Biochemist: The target is a bacterial protein, Plasmid stabilization system.

Its sequence is: MRELVLTPKFKRAFRKFVKRDPQLETKIIQTLELMQEDVFASQLSTHSLQGKLLGIKACSCGYDCRILFTLEIDENNTEEVIVLLDIGNHDEVY

The starting minibinder is: HETPAEKRERVLRRFERGVADVIRRYERRVAEHGAESGRARERIFRRFVAELYMEVIRARLMLD

Backbone model:
């Protein structure tokens, strides 16, 4: 089970996105739960980004919804940490 | 328009209901499957912990 780190930017983006489309809250929470269990589950479509976003990964959280994050491993821990960086549609995150 | 105090109250009530639901699901799973094996008890407990964690995440996302 992976730890989720909520950055200030991710929290602000989440609240903005959900305010605009409240029905996405449940889908996003379900997506975060799946990321915690298996960040590479096929339905997430997790992939690495390029260019100015090199080192960052993205996954799908449903209809025109992307979560940007990094994976980090504690020096003395075998569990991965997911650092949540941003959420939004394609234009907002890319 | 909702005030910050009204928002905090709403988020806390939602959190309380969510936690209560997680506990009820845990107790039901224990009653239905907990005697099957030690691995079954462990799986049920791990799921309970994961579900609680997500209720905390939901509340933290909604609070400033």
């Amino acid at each position: 089970m992976r730890e989720l780190v909520l950055t200030p930017k991710f929290k602000r983006a989440f609240r903005k996105f959900v305010k605009r489309d409240p029905q996405l809250e449940t889908k996003i929470i379900q997506t975060l739960e799946l990321m915690q269990e298996d960040v590479f589950a096929s339905q997430l479509s997790t992939h690495s980004l390029q260019g100015k976003l090199l080192g960052i990964k993205a996954c799908s959280c449903g209809y025109d919804c992307r979560i940007l994050f990094t994976l980090e491993i504690d020096e003395n821990n075998t569990e991965e940490v997911i650092v949540l960086l941003d959420i939004g549609n394609h234009d907002e995150v890319y | 328009h909702e005030t910050p105090a009204e928002k905090r109250e709403r988020v806390l009530r939602r959190f309380e209901r969510g936690v209560a639901d997680v506990i009820r699901r845990y107790e039901r799973r224990v009653a239905e499957h907990g005697a099957e094996s030690g691995r079954a008890r462990e799986r049920i407990f791990r799921r309970f912990v994961a579900e609680l964690y997500m209720e905390v995440i939901r509340a933290r996302l909604m609070l400033d």

Structural biologist: All the structures and outcomes here are computed predictions, and none has been tested by experiment.

Biochemist: What does the first step, p.Ile57Trp, do?

Structural biologist: Ile57, on the binder's second helix, rests against target Leu4 and Leu6. The variant ranks far lower, so the starting design remains the template, the best design so far and the one that receives the next edits. With tryptophan, the binder has no reliable placement on the target, probably because the double ring is too large for the space beside those leucines.

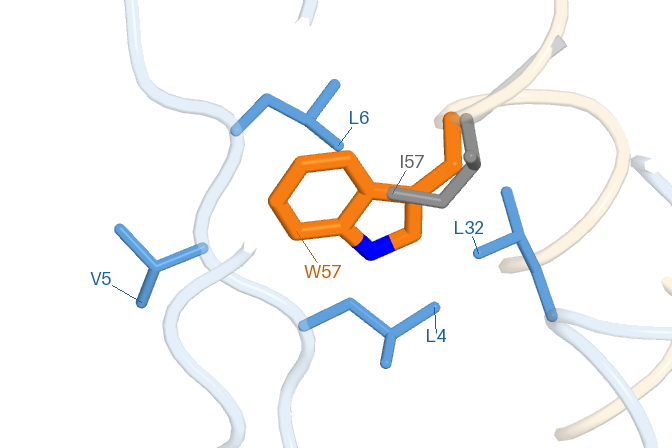
Close-up of p.Ile57Trp overlaid on the template's pose, with the old side chain gray, the new one orange, and target Leu4, Val5, Leu6 and Leu32 blue. Here and below, any dashes link polar atoms that lie close in one sampled model; the discussion ignores those that don't recur across predictions.

Biochemist: What about p.Lys7Arg, p.Arg60Lys and p.Asp64Ala together?

Structural biologist: Lys7, on the binder's first helix, grazes target Arg15. Arg60, on its second helix, lies against target Leu6, and Asp64, in its tail, forms a salt bridge with target Arg15. The combination is expected to hurt and is dropped. Lys60 keeps the leucine contact, but Arg7 puts a positive charge near target Arg15, to which Ala64 offers only a backbone hydrogen bond. Binder Arg58 also loses its salt bridge to target Glu25. Poorer charge pairing is a plausible cause, though no single edit can be blamed.

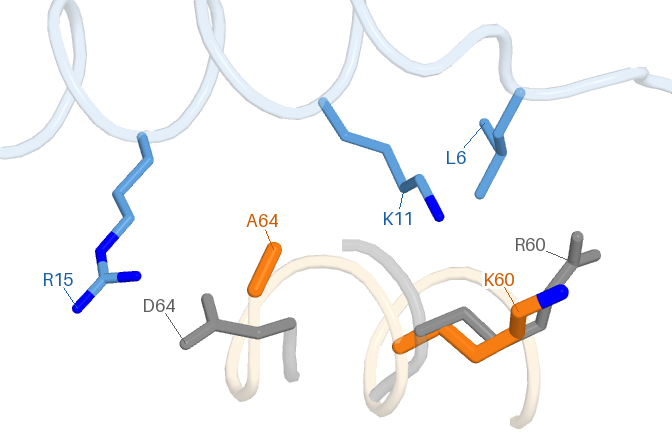
Edits p.Asp64Ala and p.Arg60Lys, with target Leu6, Lys11 and Arg15.

Biochemist: How do p.Ala40Glu, p.Met54Gln and p.Ile57Leu fare?

Structural biologist: All three are on the second helix. Ala40 has no lasting contact with the target, Met54 touches target Leu4, Leu32 and Glu33, and Ile57 meets target Leu4 and Leu6. This design ranks higher and becomes the template. Glu40 stays out of the interface, Gln54 lies against target Ile29 and hydrogen-bonds to target Glu33, and Leu57 touches target Leu4 and Leu32. Binder Tyr53 trades its hydrogen bond with the backbone of target Leu4 for one with target Gln36, while binder Arg60 takes up that backbone. The new polar contacts may explain the gain, but the edits share the credit.

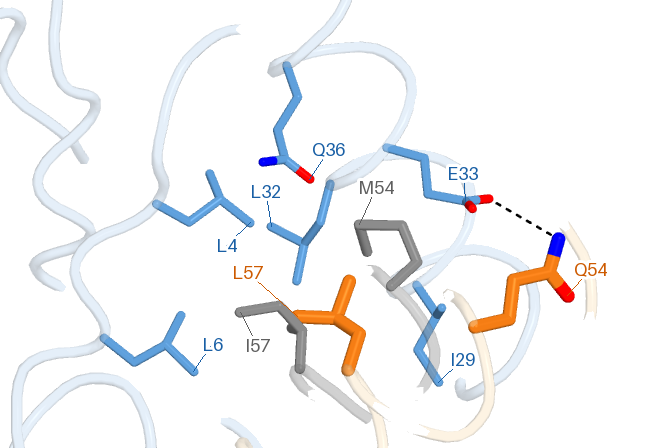
Edits p.Met54Gln and p.Ile57Leu, with target Leu4, Leu6, Ile29, Leu32, Glu33 and Gln36.

Biochemist: And p.Leu61Met?

Structural biologist: Leu61, near the end of the second helix, nestles among target Leu6, Phe10, Phe14 and Leu32, and its backbone hydrogen-bonds to target Arg15. The edit is expected to hurt badly, and the template stands. No dependable binding arrangement emerges. Methionine is also hydrophobic, so I infer that this pocket favors leucine's compact, branched shape over a longer, flexible chain.

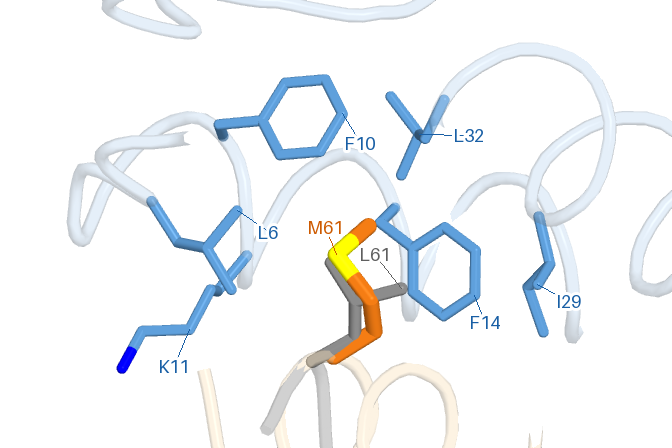
Edit p.Leu61Met overlaid on the template's pose, among target Leu6, Phe10, Phe14 and Leu32.

Biochemist: The next step pairs p.Arg14Tyr with p.Tyr53Thr. What happens?

Structural biologist: Binder Arg14, on the first helix, just brushes target Glu25. Tyr53 lies against target Met1, Glu33 and Gln36, hydrogen-bonding to that glutamine. The ranking is essentially unchanged, so neither edit is kept. Tyr14 makes no persistent contact, and Thr53 only skims target Glu33 and Gln36. Binder Leu57 shifts from target Leu4 and Leu32 to Ile29 and Glu33. The ring at position 53 seems dispensable, at least in this pairing.

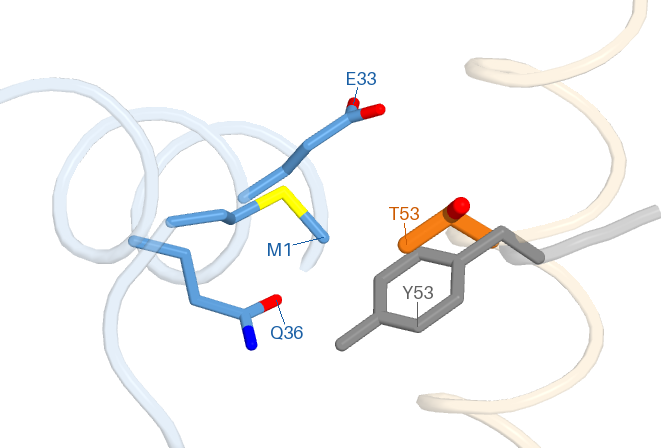
Edit p.Tyr53Thr, with target Met1, Glu33 and Gln36.

Biochemist: What about p.Tyr53Asn alone?

Structural biologist: It replaces the same tyrosine, beside target Met1, Glu33 and Gln36. The variant ranks far lower and is discarded. Its position on the target is uncertain, so contacts cannot explain the difference from threonine. Perhaps this site needs some nonpolar surface, which tyrosine and threonine both offer and asparagine largely lacks.

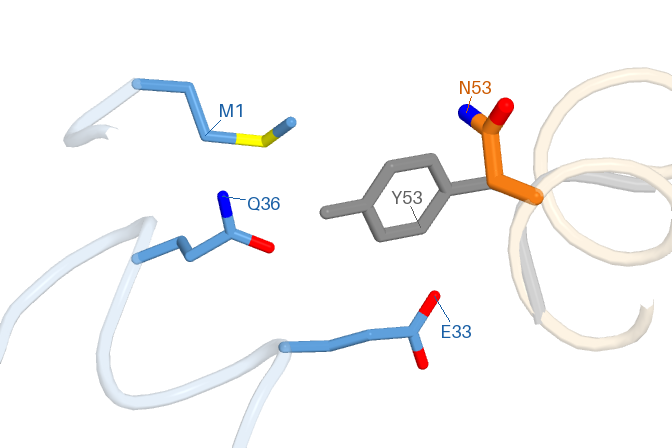
Edit p.Tyr53Asn overlaid on the template's pose, beside target Met1, Glu33 and Gln36.

Biochemist: What comes of p.Leu57Phe, p.Arg58Ser and p.Met62Glu?

Structural biologist: Along the second helix, Leu57 touches target Leu4 and Leu32, Arg58 lies over target Ile29 and pairs with its neighbor Glu25, and Met62 meets target Phe14 and Arg15. Together the edits are expected to hurt greatly, and none is carried forward. The binder finds no convincing placement. Crowding by the ring, loss of the salt bridge, or a charge beside target Phe14 could each contribute.

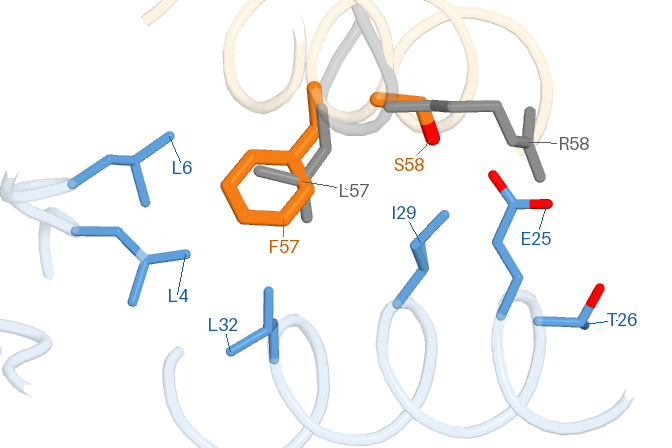
Edits p.Leu57Phe and p.Arg58Ser overlaid on the template's pose, with target Leu4, Leu6, Glu25, Ile29 and Leu32.

Biochemist: And p.Leu57Phe with p.Gln54Lys and p.Leu63Trp?

Structural biologist: Leu57 has those same leucine neighbors, and Gln54 touches target Ile29 and hydrogen-bonds to target Glu33. Leu63, in the tail, makes a backbone hydrogen bond to target Lys11. This set ranks far below the template, which stays. There is no trustworthy complex to inspect. The edits cannot be separated, but each aromatic tried at position 57 accompanies a large drop, suggesting limited room.

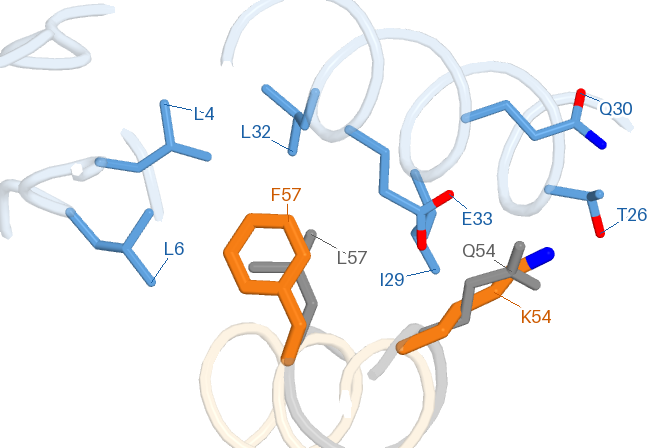
Edits p.Leu57Phe and p.Gln54Lys, with target Leu4, Leu6, Ile29, Gln30, Leu32 and Glu33.

Biochemist: How does p.Asp64Met do?

Structural biologist: Asp64 ends the binder and forms the salt bridge with target Arg15. The variant ranks lower, so aspartate stays. Met64 only grazes target Lys11 and Arg15. Binder Leu63 loses its hydrogen bond to target Lys11, and binder Leu61 its contact with target Leu32. A negative side chain probably helps hold the tail against this positive patch, which also fits the earlier step containing alanine here.

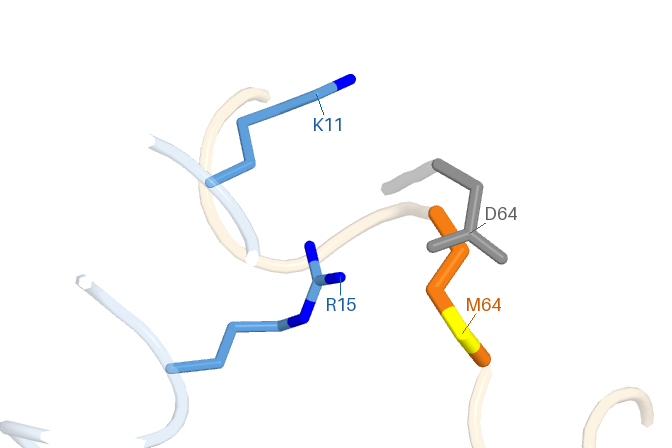
Edit p.Asp64Met, with target Lys11 and Arg15.

Biochemist: What about p.Arg58Leu, p.Arg60Ala and p.Leu61Pro?

Structural biologist: Arg58 pairs with target Glu25, Arg60 touches target Leu6 and hydrogen-bonds to the backbone of target Leu4, and Leu61 fills the hydrophobic pocket. These edits are expected to hurt severely and are set aside. No clear docking arrangement remains. Both arginines' polar groups are gone, and proline probably distorts the helix at the pocket, but their separate effects are unknown.

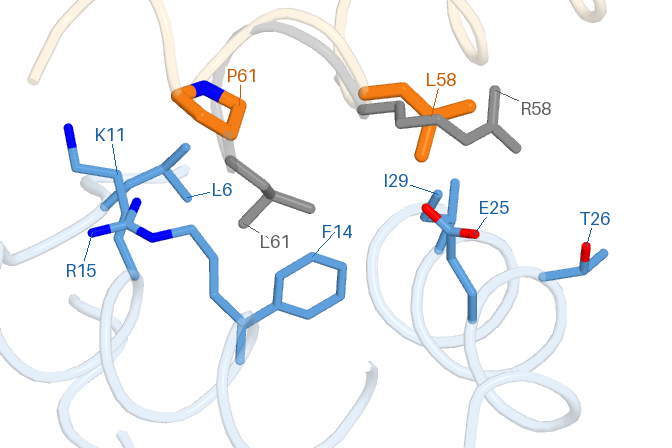
Edits p.Leu61Pro and p.Arg58Leu overlaid on the template's pose, with target Leu6, Phe14, Arg15, Glu25 and Ile29.

Biochemist: What happens with p.Tyr53Ile and p.Leu57Ile?

Structural biologist: Tyr53 contacts target Met1, Glu33 and Gln36, while Leu57 contacts target Leu4 and Leu32. The pair ranks higher, giving a new template. Ile53 rests on target Met1 and Glu33. Ile57, the starting residue restored, now spans target Leu4, Ile29, Leu32 and Glu33. Binder Gln54 gains contact with target Gln30 but loses its hydrogen bond to target Glu33, so that bond appears optional. Broader packing along the target helix may outweigh the losses, which include binder Met62's contact with target Phe14, though neither edit is tested alone.

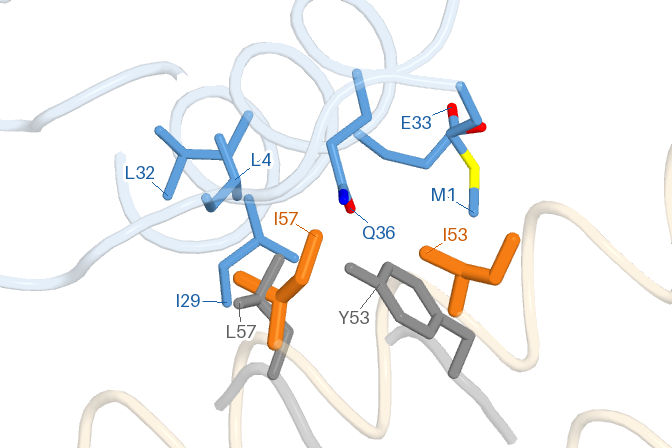
Edits p.Leu57Ile and p.Tyr53Ile, with target Met1, Leu4, Ile29, Leu32, Glu33 and Gln36.

Biochemist: And p.Ala31Val?

Structural biologist: Ala31 sits on the first helix, with no regular target contact. The variant ranks about level with the template and is not adopted. Valine makes no steady contact either, which is probably why it matters so little.

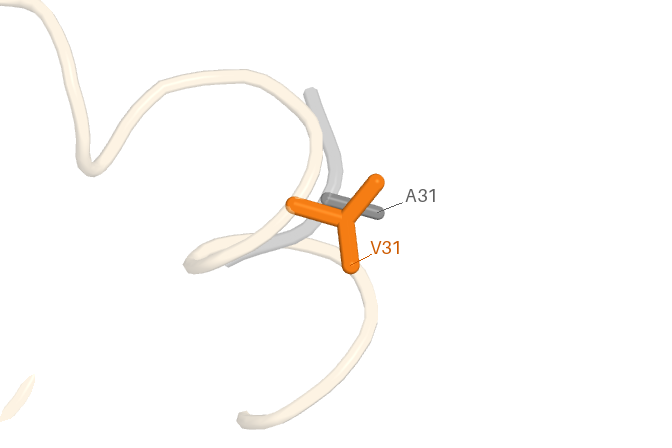
Edit p.Ala31Val, with no target residue close enough to draw.

Biochemist: How do p.Leu61Glu and p.Leu63Val fare?

Structural biologist: In this template, Leu61 sits against target Leu6, Phe10 and Phe14, and the backbone of Leu63 hydrogen-bonds to target Lys11 and Arg15. The design ranks far lower, so both leucines stay. It cannot be placed with confidence. Burying a charge in the hydrophobic pocket is the likeliest problem, although valine might also disturb the tail.

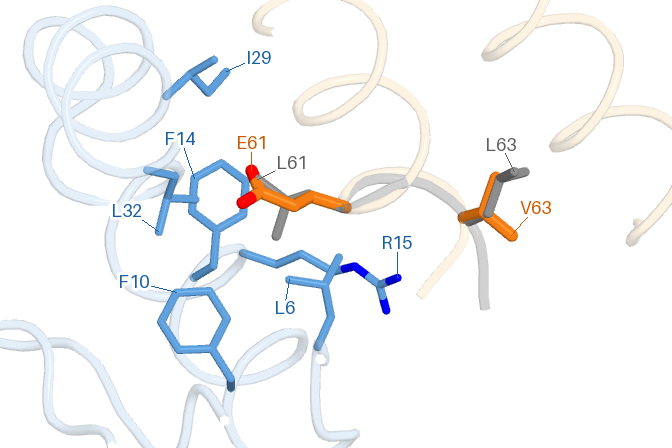
Edits p.Leu61Glu and p.Leu63Val overlaid on the template's pose, with target Leu6, Phe10, Phe14 and Arg15.

Biochemist: What does p.Leu61Phe do?

Structural biologist: It replaces that same leucine among target Leu6, Phe10 and Phe14. The edit is expected to hurt a great deal and is not kept. Phe61 retains those neighbors and adds target Lys11 and Leu32, while binder Leu63 loses its hydrogen bond to target Arg15. The contacts alone do not explain so large a drop. As with methionine, the pocket may need a particular shape, so touching more residues need not mean fitting better.

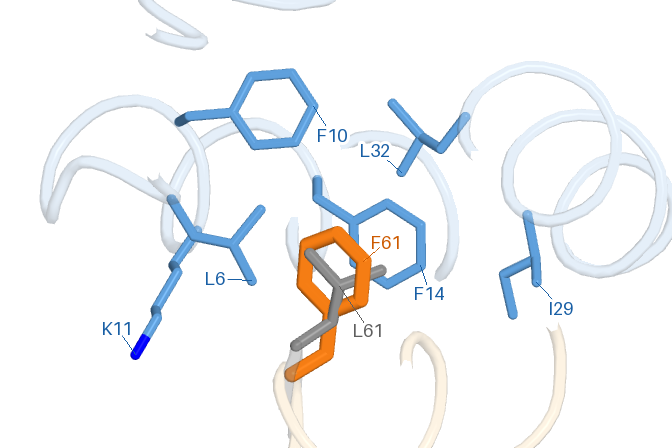
Edit p.Leu61Phe, with target Leu6, Phe10, Lys11, Phe14, Ile29 and Leu32.

Biochemist: What about p.Lys7Leu?

Structural biologist: Lys7, on the first helix, holds its positive charge close to target Arg15. This edit is expected to help, and it joins the template. Leu7 has no sustained contact with the target, so the benefit probably comes from removing repulsion. That is consistent with the earlier arginine here, which keeps the charge and belongs to a lower-ranking design.

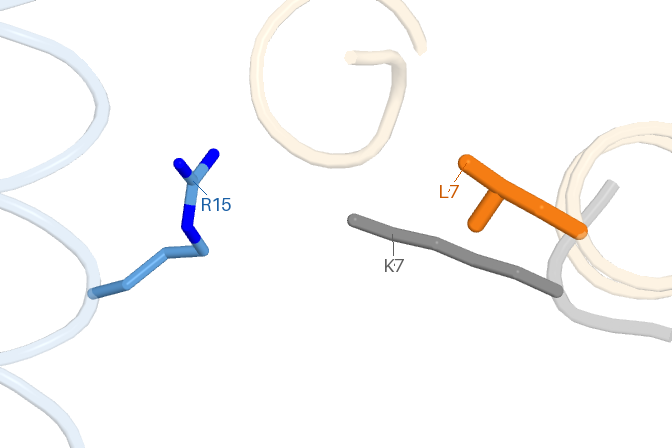
Edit p.Lys7Leu, with target Arg15.

Biochemist: And p.Ile53Val, p.Arg58Pro and p.Arg60Val?

Structural biologist: Ile53 touches target Glu33, Arg58 engages target Glu25 and Ile29, and Arg60 meets target Leu6 and the backbone of target Leu4. The variant ranks far lower, leaving the template unchanged. The prediction settles on no clear complex. Proline probably disrupts the contact helix, and neither arginine's polar contact can survive, so this says little about valine at position 53.

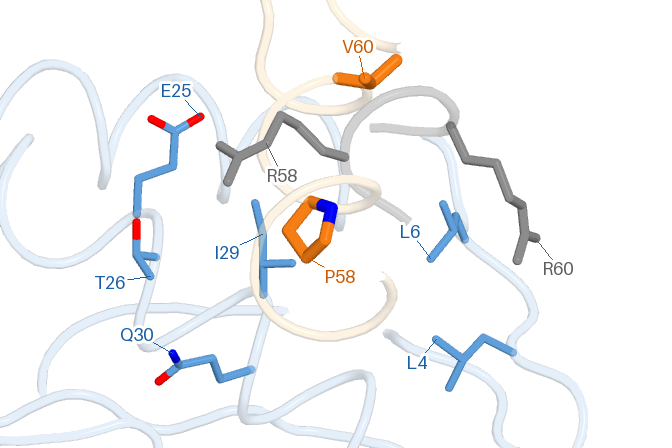
Edits p.Arg58Pro and p.Arg60Val overlaid on the template's pose, with target Leu4, Leu6, Glu25 and Ile29.

Biochemist: Which design is best overall?

Structural biologist: The one carrying p.Lys7Leu, p.Ala40Glu, p.Tyr53Ile and p.Met54Gln. It ranks far higher than the start, and its interface is predicted with confidence.

Its sequence is: HETPAELRERVLRRFERGVADVIRRYERRVAEHGAESGRERERIFRRFVAELIQEVIRARLMLD

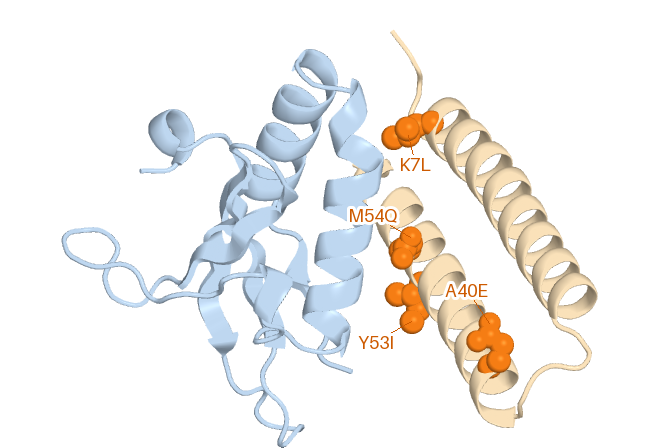
The whole final complex, with the target pale blue, the binder pale orange, and side chains that differ from the start as orange spheres.

Biochemist: So what does this target want from a binder?

Structural biologist: The predictions favor a helix with medium-sized, branched hydrophobic side chains at the center of the interface. Binder Leu61 fits against target Leu6, Phe10 and Phe14, and binder Ile57 spans target Leu4, Ile29, Leu32 and Glu33, with leucine also accommodated at that position. Beside them, the binder's Ile53 and Gln54 cover the target helix around Glu33.

Around that core, they favor matched polar groups: binder Arg58 for target Glu25, binder Arg60 for the backbone of target Leu4, and the backbone of binder Leu63 for target Lys11. Near target Arg15, they prefer aspartate at binder position 64 and an uncharged residue at position 7.

They argue against aromatic rings at binder position 57, asparagine at 53, and every replacement tried for Leu61, even hydrophobic ones. Proline in the contact helix also looks best avoided, although it appears only alongside other edits.